# Mutating an antibody Fv against a bacterial YgiT-type zinc finger protein

The target, a YgiT-type zinc finger domain-containing protein or one domain of it: MKCSACQNNMVMKKGTIDLRISEKLCFVRNVSYEECHVCGERVLSPKVSQNIFERIKTRQFIEETVKIPVLDCA

The starting Fv: VH: QVQLVQSGAEVKKPGASVKVSCKASGYNFTRSRHTWVRQAPGQGLEWMGWILALNGNTNYAQRLQGRVTMTTDTSTSTAYMELRSLRSDDTAVYYCARLERFEPFFDTYYFDPWGQGTLVTVSS VL: DIQMTQSPSSLSASVGDRVTITCRASQSIYYQLNWYQQKPGKAPKLLISAATFLESGVPSRFSGSGSGTDFTLTISSLQPDDFATYYCQQGSPNTTTFGQGTKLEIK

Modelled complex:
């Protein structure tokens, strides 16, 4: 596929990604996505994205606790 | 604020050309795609195409191929749309808009913000 | 090309009514649908992106539903400010199509 941001070819990758949906962070493991090797843009197919939306809506997920560094620039 | 300001109304004869400008402010113009949409009087919205300011890449609506040219000037953060060989049915309000991605990873886009519109009237 | 068909083309309703506008795509567009509101003499304004996600600042009486080919915009309790024409839009990354619009008149 061609990258929407720069029109270079994209390559398929598989791995763990972090999504933000309605200000909530969600980790998705073992997901296929495409990545532009030129600009780094990453995209999920519409079918994969729709499946993720449905699984979140029906609470087909687990919750895990992780420690995240927080920097406050106030 | 993020905004788009378009050039003023134009009156043209059939066969002429028109070039509408769209000046952007408040965001990274060079890294953005800009789109053009027209609306004939009393009619719906018709997408015309987009341009990526970074490299000048375009994608035009098939009905307008060969008649439309979109360009940008990154030094002034301005997008341009030129429509050639005007016909009376090209009379419309022409809008520019920023093409915005829903969220990272999601392959869907919407238009926000929009310019105020430019009326182009083509009459004998 | 993907065609977007809205129903109804126009309707009249009273303040406080629940209003439903539908949009049908000629083939599956999954979640890739947006809704816009346009008032006379003004540019369209984004209401909903990705079928169901309300844009910041849009009143909660607006909601979107659907996926695949059939989508619905709902206004749960119509207000005077909601007089407008509404457009659905197929929001794929490279090309796009608008529905023909639905004009909402308030009695």
């Amino acid at each position: 596929m061609k990258c929407s941001a720069c029109q270079n070819n994209m390559v398929m990758k598989k791995g763990t990604i972090d999504l933000r949906i309605s200000e909530k962070l969600c980790f998705v493991r073992n997901v296929s996505y495409e990545e532009c090797h030129v600009c780094g843009e990453r995209v999920l197919s519409p079918k994969v994205s729709q499946n993720i939306f449905e699984r979140i809506k029906t609470r087909q997920f687990i919750e895990e606790t992780v420690k995240i560094p927080v920097l406050d620039c106030a | 604020q993020v905004q788009l300001v378009q050039s003023g109304a134009e009156v043209k004869k059939p066969g002429a050309s028109v070039k509408v400008s769209c000046k952007a402010s408040g965001y990274n113009f060079t890294r953005s795609r800009h789109t053009w949409v027209r609306q004939a009087p009393g009619q719906g919205l018709e997408w015309m195409g987009w341009i990526l300011a970074l490299n000048g890449n375009t994608n035009y609506a098939q009905r307008l191929q060969g008649r439309v040219t979109m360009t940008t000037d990154t030094s002034t953060s301005t997008a341009y749309m030129e429509l050639r060989s005007l016909r009376s049915d090209d009379t419309a309000v022409y809008y520019c808009a920023r093409l915005e991605r829903f969220e990272p990873f999601f392959d869907t886009y919407y238009f926000d913000p929009w310019g105020q519109g430019t009326l182009v009237t083509v009459s004998s | 090309d993907i065609q977007m068909t809205q129903s109804p083309s126009s309707l009249s309703a009273s303040v406080g009514d629940r209003v439903t506008i539908t949009c049908r795509a000629s083939q599956s567009i999954y979640y890739q649908l947006n809704w816009y509101q346009q008032k006379p003499g003004k540019a369209p304004k984004l209401l909903i992106s990705a079928a169901t996600f309300l844009e910041s600042g849009v009143p909660s009486r607006f909601s979107g539903s659907g996926s695949g080919t059939d989508f619905t915009l709902t206004i749960s309790s119509l207000q005077p400010d909601d007089f407008a024409t509404y457009y659905c839009q197929q929001g794929s990354p490279n090309t796009t199509t608008f529905g023909q619009g639905t004009k909402l008149e308030i009695k």

The site spanned the target's strands (I17 to I21, Y33, E41 to V43), a helical face (P46 to K57) and loop residues including S4 to Q7 and L44. CDR-H3 lay against the strands, VL against the helical face, and CDR-H1 and CDR-H2 near S4 and Q7. Numbering is sequential along each chain, not Kabat.

Every structure and binding effect here was computed, not measured. Each round was compared with the parent, the best design up to then.

## Round 1: VH R33->Y, VL Y31->F

VH R33 rested on target S4, and VL Y31 on target P46, S49, Q50 and F53. Predicted affinity fell sharply. The variant had no reliable pose, so neither mutation could be singled out.

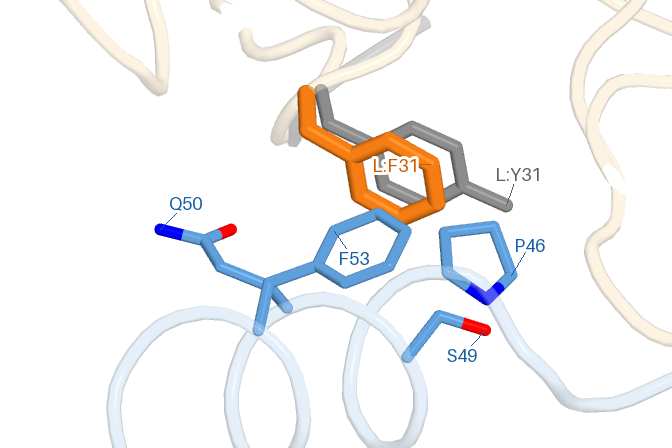
VL Y31->F by target P46, S49, Q50 and F53, with the old side chain gray, the new one orange and target residues blue. Each close-up shows one of several predicted models, with close polar atoms joined by dashes; a bond that most other predictions lack is treated as absent in the text.

## Round 2: VH R33->Y, P104->D

The same VH R33 mutation was paired with one at VH P104, which grazed target L19. The pair was predicted to be very damaging, and its placement was again uncertain. The shared loss of arginine made position 33 a suspect.

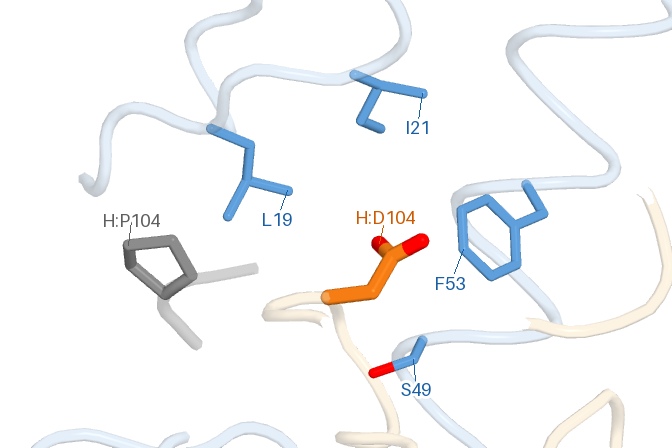
VH P104->D, overlaid on the parent's pose, by target L19, I21, S49 and F53.

## Round 3: VH R33->Q, VL N94->R

VH R33 contacted target S4, while VL N94 brushed target S4 and Q7. This was expected to be a much weaker binder, with no dependable pose. Glutamine, like tyrosine, lacks arginine's charge, which may have mattered near target E41.

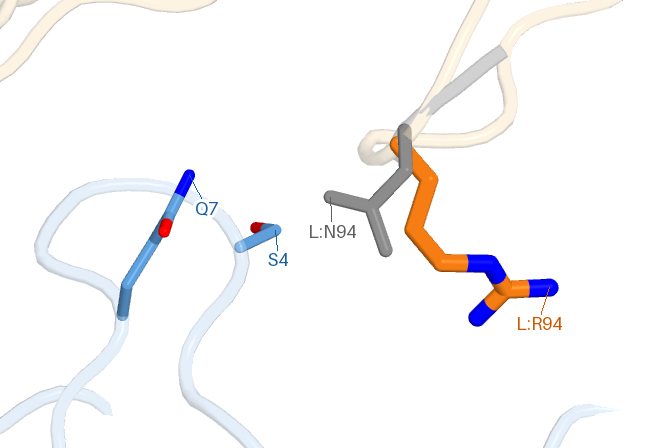
VL N94->R by target S4 and Q7.

## Round 4: VH F105->I, D107->Y, VL Y30->S, P93->Y

VH F105 nestled among target I17, L19, Y33, R42 and L44, and VH D107 met target V43. VL Y30 covered target P46, K47 and Q50, and VL P93 skimmed target S4. The modelled interaction got far weaker and lost its defined pose. Removing two well-packed rings was a plausible cause.

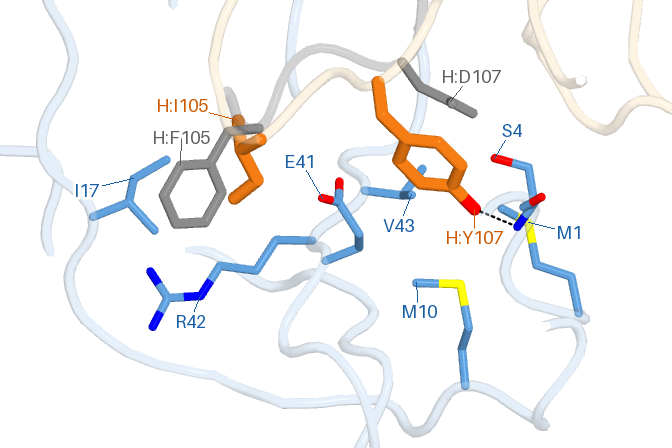
VH F105->I and D107->Y by target S4, I17, E41, R42 and V43.

## Round 5: VH N57->Y, F105->L, VL Y31->F, P93->F

VH N57 touched target Q7, and VH F105 filled the pocket around target L19. VL Y31 lay on the helical face, with VL P93 just reaching target S4. Predicted affinity fell. No trustworthy pose emerged, though leucine may have filled the pocket less well than a ring.

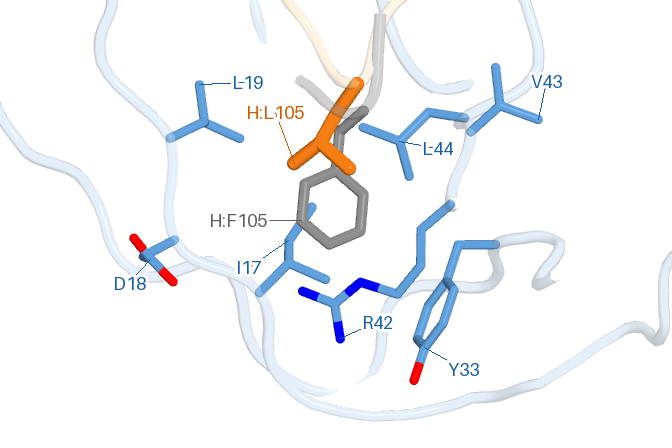
VH F105->L among target I17, L19, Y33, R42 and L44.

## Round 6: VH E103->A, P104->D, VL Y31->F, Q32->F

VH E103 and P104 only grazed target R20 and L19, respectively. VL Y31 and Q32 both met target P46, with Y31 extending along the helix. The combination was predicted to be highly advantageous and became the parent.

VH D104 formed a salt bridge with target R42, while VH A103 still brushed R20. VL F31 kept target S49, Q50 and F53 and hydrogen-bonded to Q50 through its own backbone; VL F32 covered P46. Elsewhere, VH F105 added a backbone bond to target R42 and VH L52 reached target A5, though VH F106 lost target F53.

Charge pairing and a ring against proline probably helped, but no mutation was isolated. VH D104 and VL F31 had both appeared in losing variants, so their companions evidently mattered.

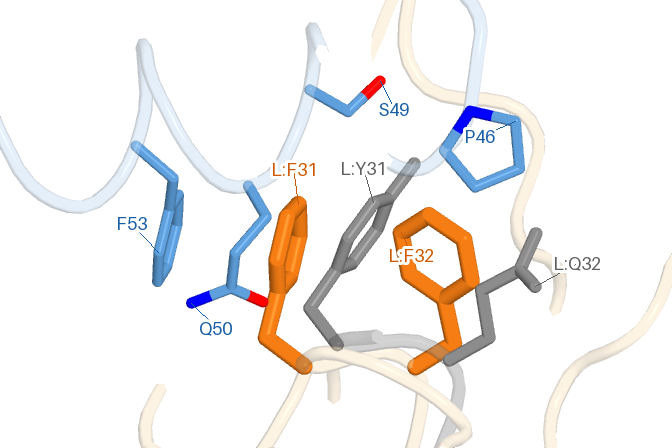
VL Y31->F and Q32->F by target P46, S49, Q50 and F53.

## Round 7: VH F106->T, VL Y30->D

VH F106 sat against target L19, I21 and S49, and VL Y30 against target P46, K47 and Q50. The modelled interaction weakened greatly, leaving the pose unresolved. Small polar side chains probably could not replace the rings' packing.

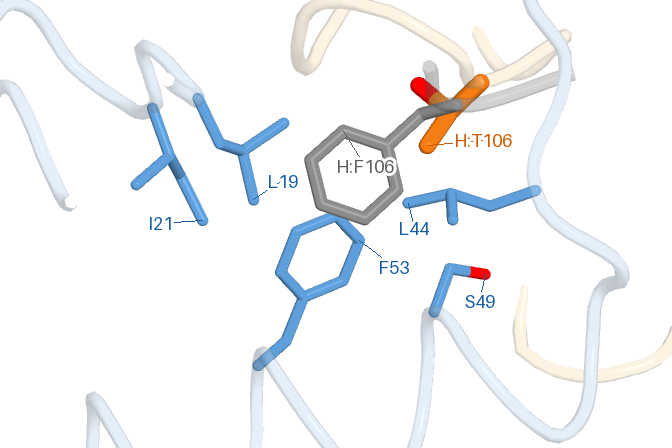
VH F106->T by target L19, I21, L44, S49 and F53.

## Round 8: VH D104->S, F106->S, VL F32->L, F53->Y

VH D104 paired with target R42, and VH F106 covered target L19 and I21. VL F32 lay on target P46, and VL F53 on target I21, S22 and F53. Predicted affinity dropped steeply. There was no credible pose, but giving up a salt bridge and hydrophobic bulk together was probably costly.

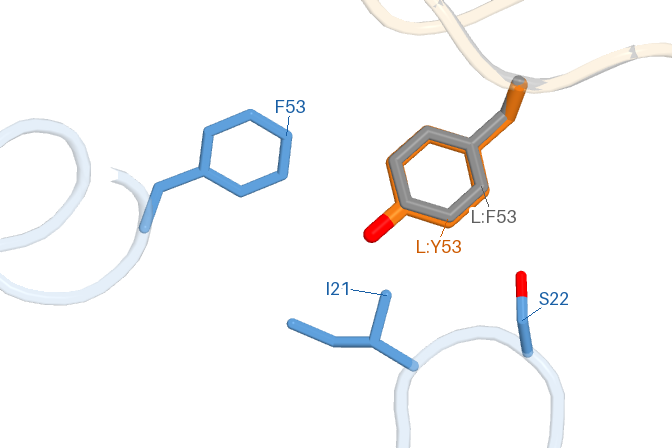
VL F53->Y, overlaid on the parent's pose, by target I21, S22 and F53.

## Round 9: VH W50->S, VL Y30->I

VH W50 now only skimmed target S4 and Q7, while VL Y30 spanned target P46, K47 and Q50. The pair was predicted to be tolerated, with essentially no change, and the parent stayed.

VH S50 made no lasting contact, and VL I30 kept target P46 and Q50 but not K47. VH L52 and N57 lost their packing, and VL F31 its hydrogen bond. Apparently the tryptophan was dispensable and an aliphatic side chain could serve at VL 30.

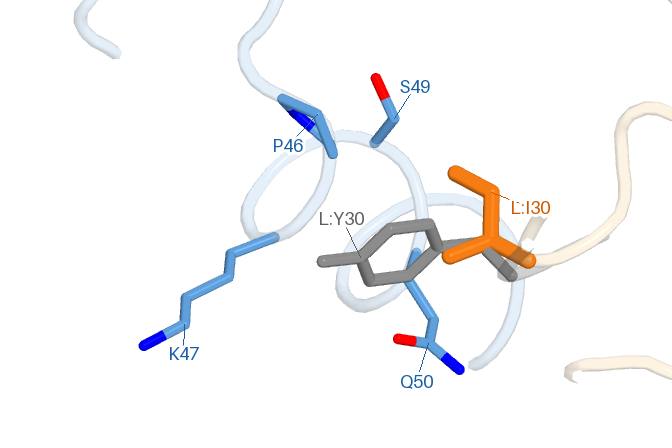
VL Y30->I by target P46, K47, S49 and Q50.

## Round 10: VH F105->Y, T108->L

VH F105 occupied its pocket, bonding backbone to backbone with target R42 and L44; VH T108 had no steady contact. Predicted affinity rose, and this became the parent.

VH Y105 kept the packing and the L44 bond, and exchanged the backbone pairing with R42 for another hydrogen bond to it. VH R33 took over the salt bridge to target E41 from VH R101, and VH N57 bonded to target A5's backbone. Tyrosine plausibly suited a greasy pocket with a polar rim, although VH L108, still out of contact, may have helped shape the loop.

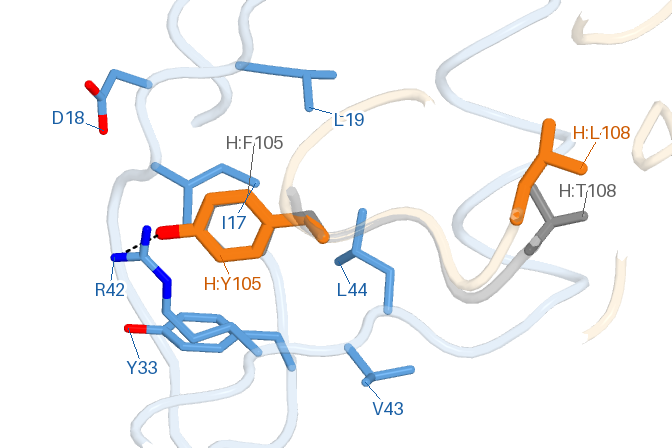
VH F105->Y and T108->L with target I17, L19, Y33, R42 and L44.

## Round 11: VH F106->L, VL Y30->G, T52->S, P93->G

VH F106 contacted target L19, I21, L44 and S49, and VL Y30 the start of the helix. VL T52 grazed target F53 and K57, and VL P93 target S4. The result was expected to be a far weaker binder.

VH L106 and VL G30 made only glancing contacts, VL S52 lost touch, and VL G93 still brushed S4. VH R33 lost its bonds to target S4 and E41. The smaller side chains likely left the interface underfilled.

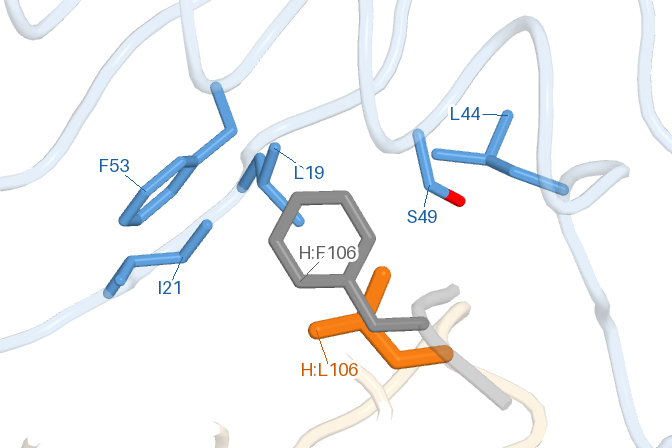
VH F106->L by target L19, I21, L44, S49 and F53.

## Round 12: VH R33->Y, N57->I, A103->M, VL T52->D

VH R33 engaged target S4, A5 and E41, VH N57 bonded to target A5, and VH A103 skimmed target R20. VL T52 lay near target K57. These mutations were predicted to be severely damaging.

VH Y33 bonded to the backbone of target S4 and A5, VH I57 met target C6 and Q7, and VH M103 reached target I21. VL D52 paired with target K57. However, the salt bridges from VH 33 and D104 disappeared, which may have outweighed those gains.

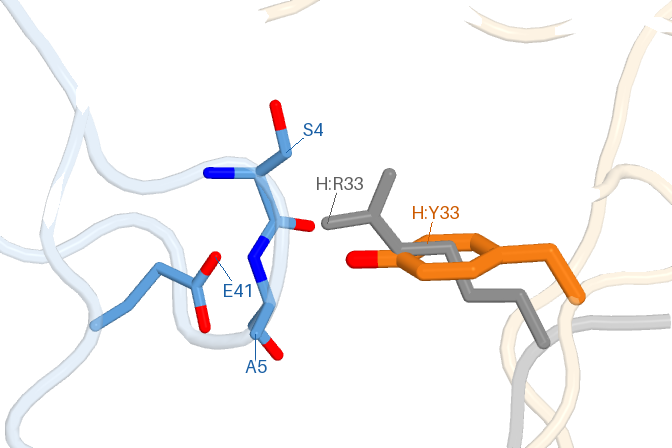
VH R33->Y by target S4, A5 and E41.

## Round 13: VH R101->Y, F106->L, VL A50->M, N94->G

VH R101 bonded to target R42's backbone, and VH F106 covered the L19 patch. VL A50 touched target F53, and VL N94 brushed target S4. Predicted affinity fell a long way, and no pose was convincing. Leucine at VH 106 was again a suspect, but methionine might also have crowded target F53.

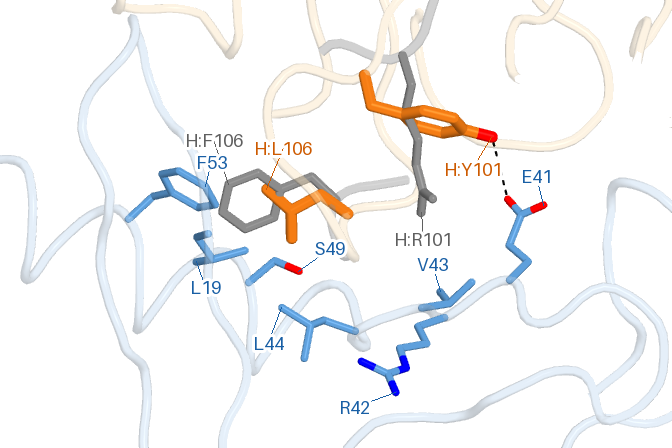
VH F106->L and R101->Y by target L19, E41, R42, L44 and F53.

## Round 14: VH Y105->I, VL F53->R

VH Y105 filled the pocket, while VL F53 lay across target I21, S22 and F53. The modelled interaction became much weaker.

VH I105 kept the backbone bond to target L44 but lost L19 and the hydrogen bond to R42. VL R53 bonded to target S22 in place of its packing. Both positions probably missed their flat hydrophobic surfaces.

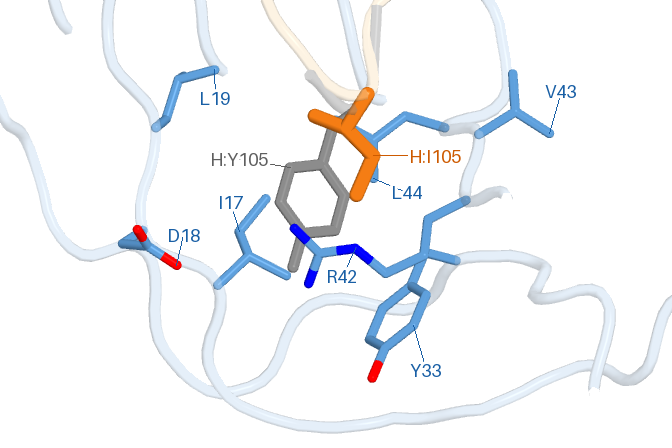
VH Y105->I among target I17, L19, Y33, R42, V43 and L44.

## Round 15: VH N57->K, Y105->R

VH N57 bonded to target A5's backbone, and VH Y105 packed beside target Y33 and R42. A much weaker binder was expected from this pair.

VH K57 moved to target Q7. VH R105 gained a salt bridge with target D18 but lost Y33, and VH R33 and R101 lost their hydrogen bonds. A positive charge likely fitted poorly in a largely hydrophobic pocket beside target R42.

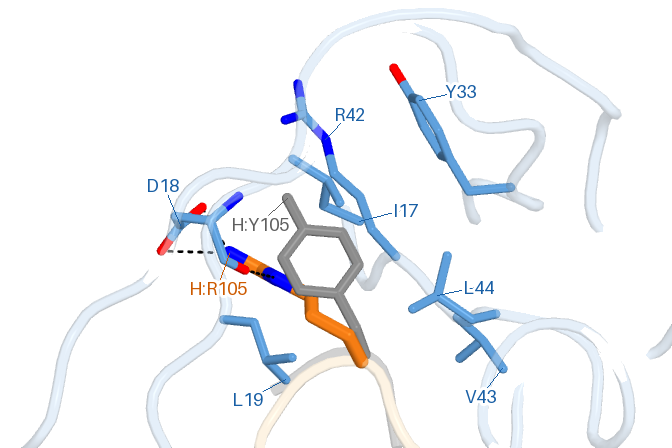
VH Y105->R by target I17, D18, L19, Y33, R42 and L44.

## Round 16: VH N57->T, F106->Y

VH N57 reached target A5, and VH F106 rested on target L19, I21, L44 and S49. Predicted affinity declined markedly.

VH T57 preserved the A5 bond. VH Y106 gained target F53 and a bond to S49's backbone but lost L44, while VH R33's salt bridge and VL F31's hydrogen bond vanished. The hydroxyl may have displaced the ring, though the contacts did not clearly explain so large a fall.

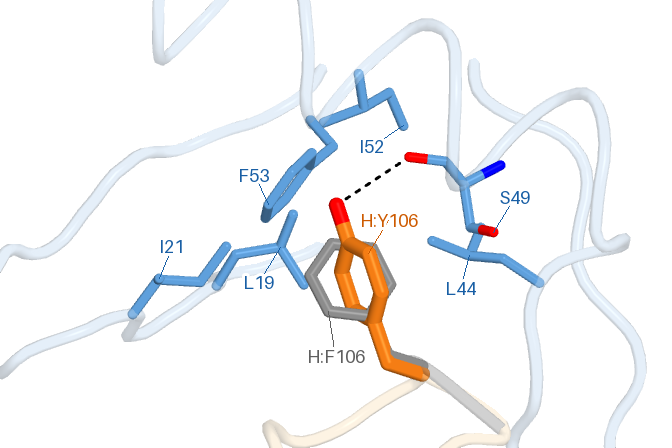
VH F106->Y by target L19, I21, L44, S49 and F53.

## Round 17: VH R33->S, R101->T, D104->T, Y109->F

VH R33 and Y109 bonded to target E41, and VH R101 and D104 to target R42. The set was predicted to be heavily damaging and gave no reliable pose. Stripping this polar network all at once was the likely reason.

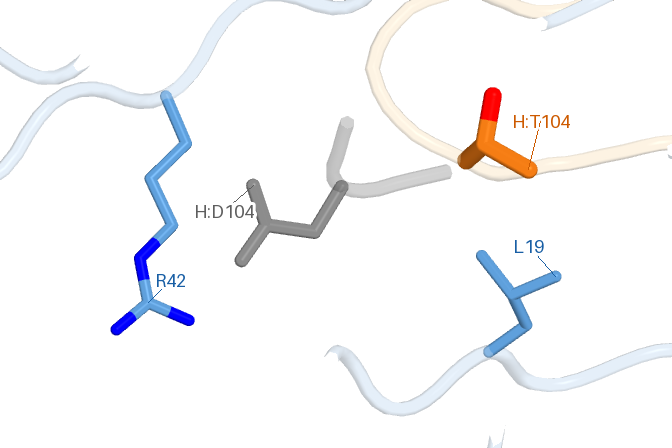
VH D104->T by target L19 and R42.

## The final design

The best design came from round 10, carrying VH E103->A, P104->D, F105->Y and T108->L with VL Y31->F and Q32->F. Its interface was confidently modelled, and its predicted affinity was far above the start's.

Its sequence: VH: QVQLVQSGAEVKKPGASVKVSCKASGYNFTRSRHTWVRQAPGQGLEWMGWILALNGNTNYAQRLQGRVTMTTDTSTSTAYMELRSLRSDDTAVYYCARLERFADYFDLYYFDPWGQGTLVTVSS VL: DIQMTQSPSSLSASVGDRVTITCRASQSIYFFLNWYQQKPGKAPKLLISAATFLESGVPSRFSGSGSGTDFTLTISSLQPDDFATYYCQQGSPNTTTFGQGTKLEIK

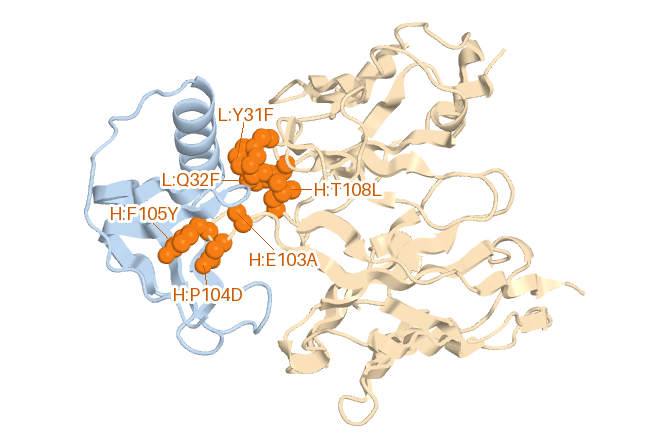
The final complex, with the target pale blue, the binder pale orange and side chains that differ from the start as orange spheres.

## What this target wants

The predictions favored two rings in CDR-H3: tyrosine at VH 105 among target I17, L19, Y33, R42 and L44, and phenylalanine at VH 106 over target L19 and I21. Around them, they favored VH R33 and Y109 facing target E41, and VH R101 and D104 holding target R42. On the helical side, they favored phenylalanines at VL 31, 32 and 53, a small residue at VL 50, and tyrosine or isoleucine at VL 30.

Mutations always came in groups, so these preferences are inferences. Still, the predictions argued against replacing VH R33 or F106, putting a non-aromatic residue at VH 105, shrinking VL 30 to glycine or a small polar residue, and trading hydrophobic packing for a new salt bridge or hydrogen bond.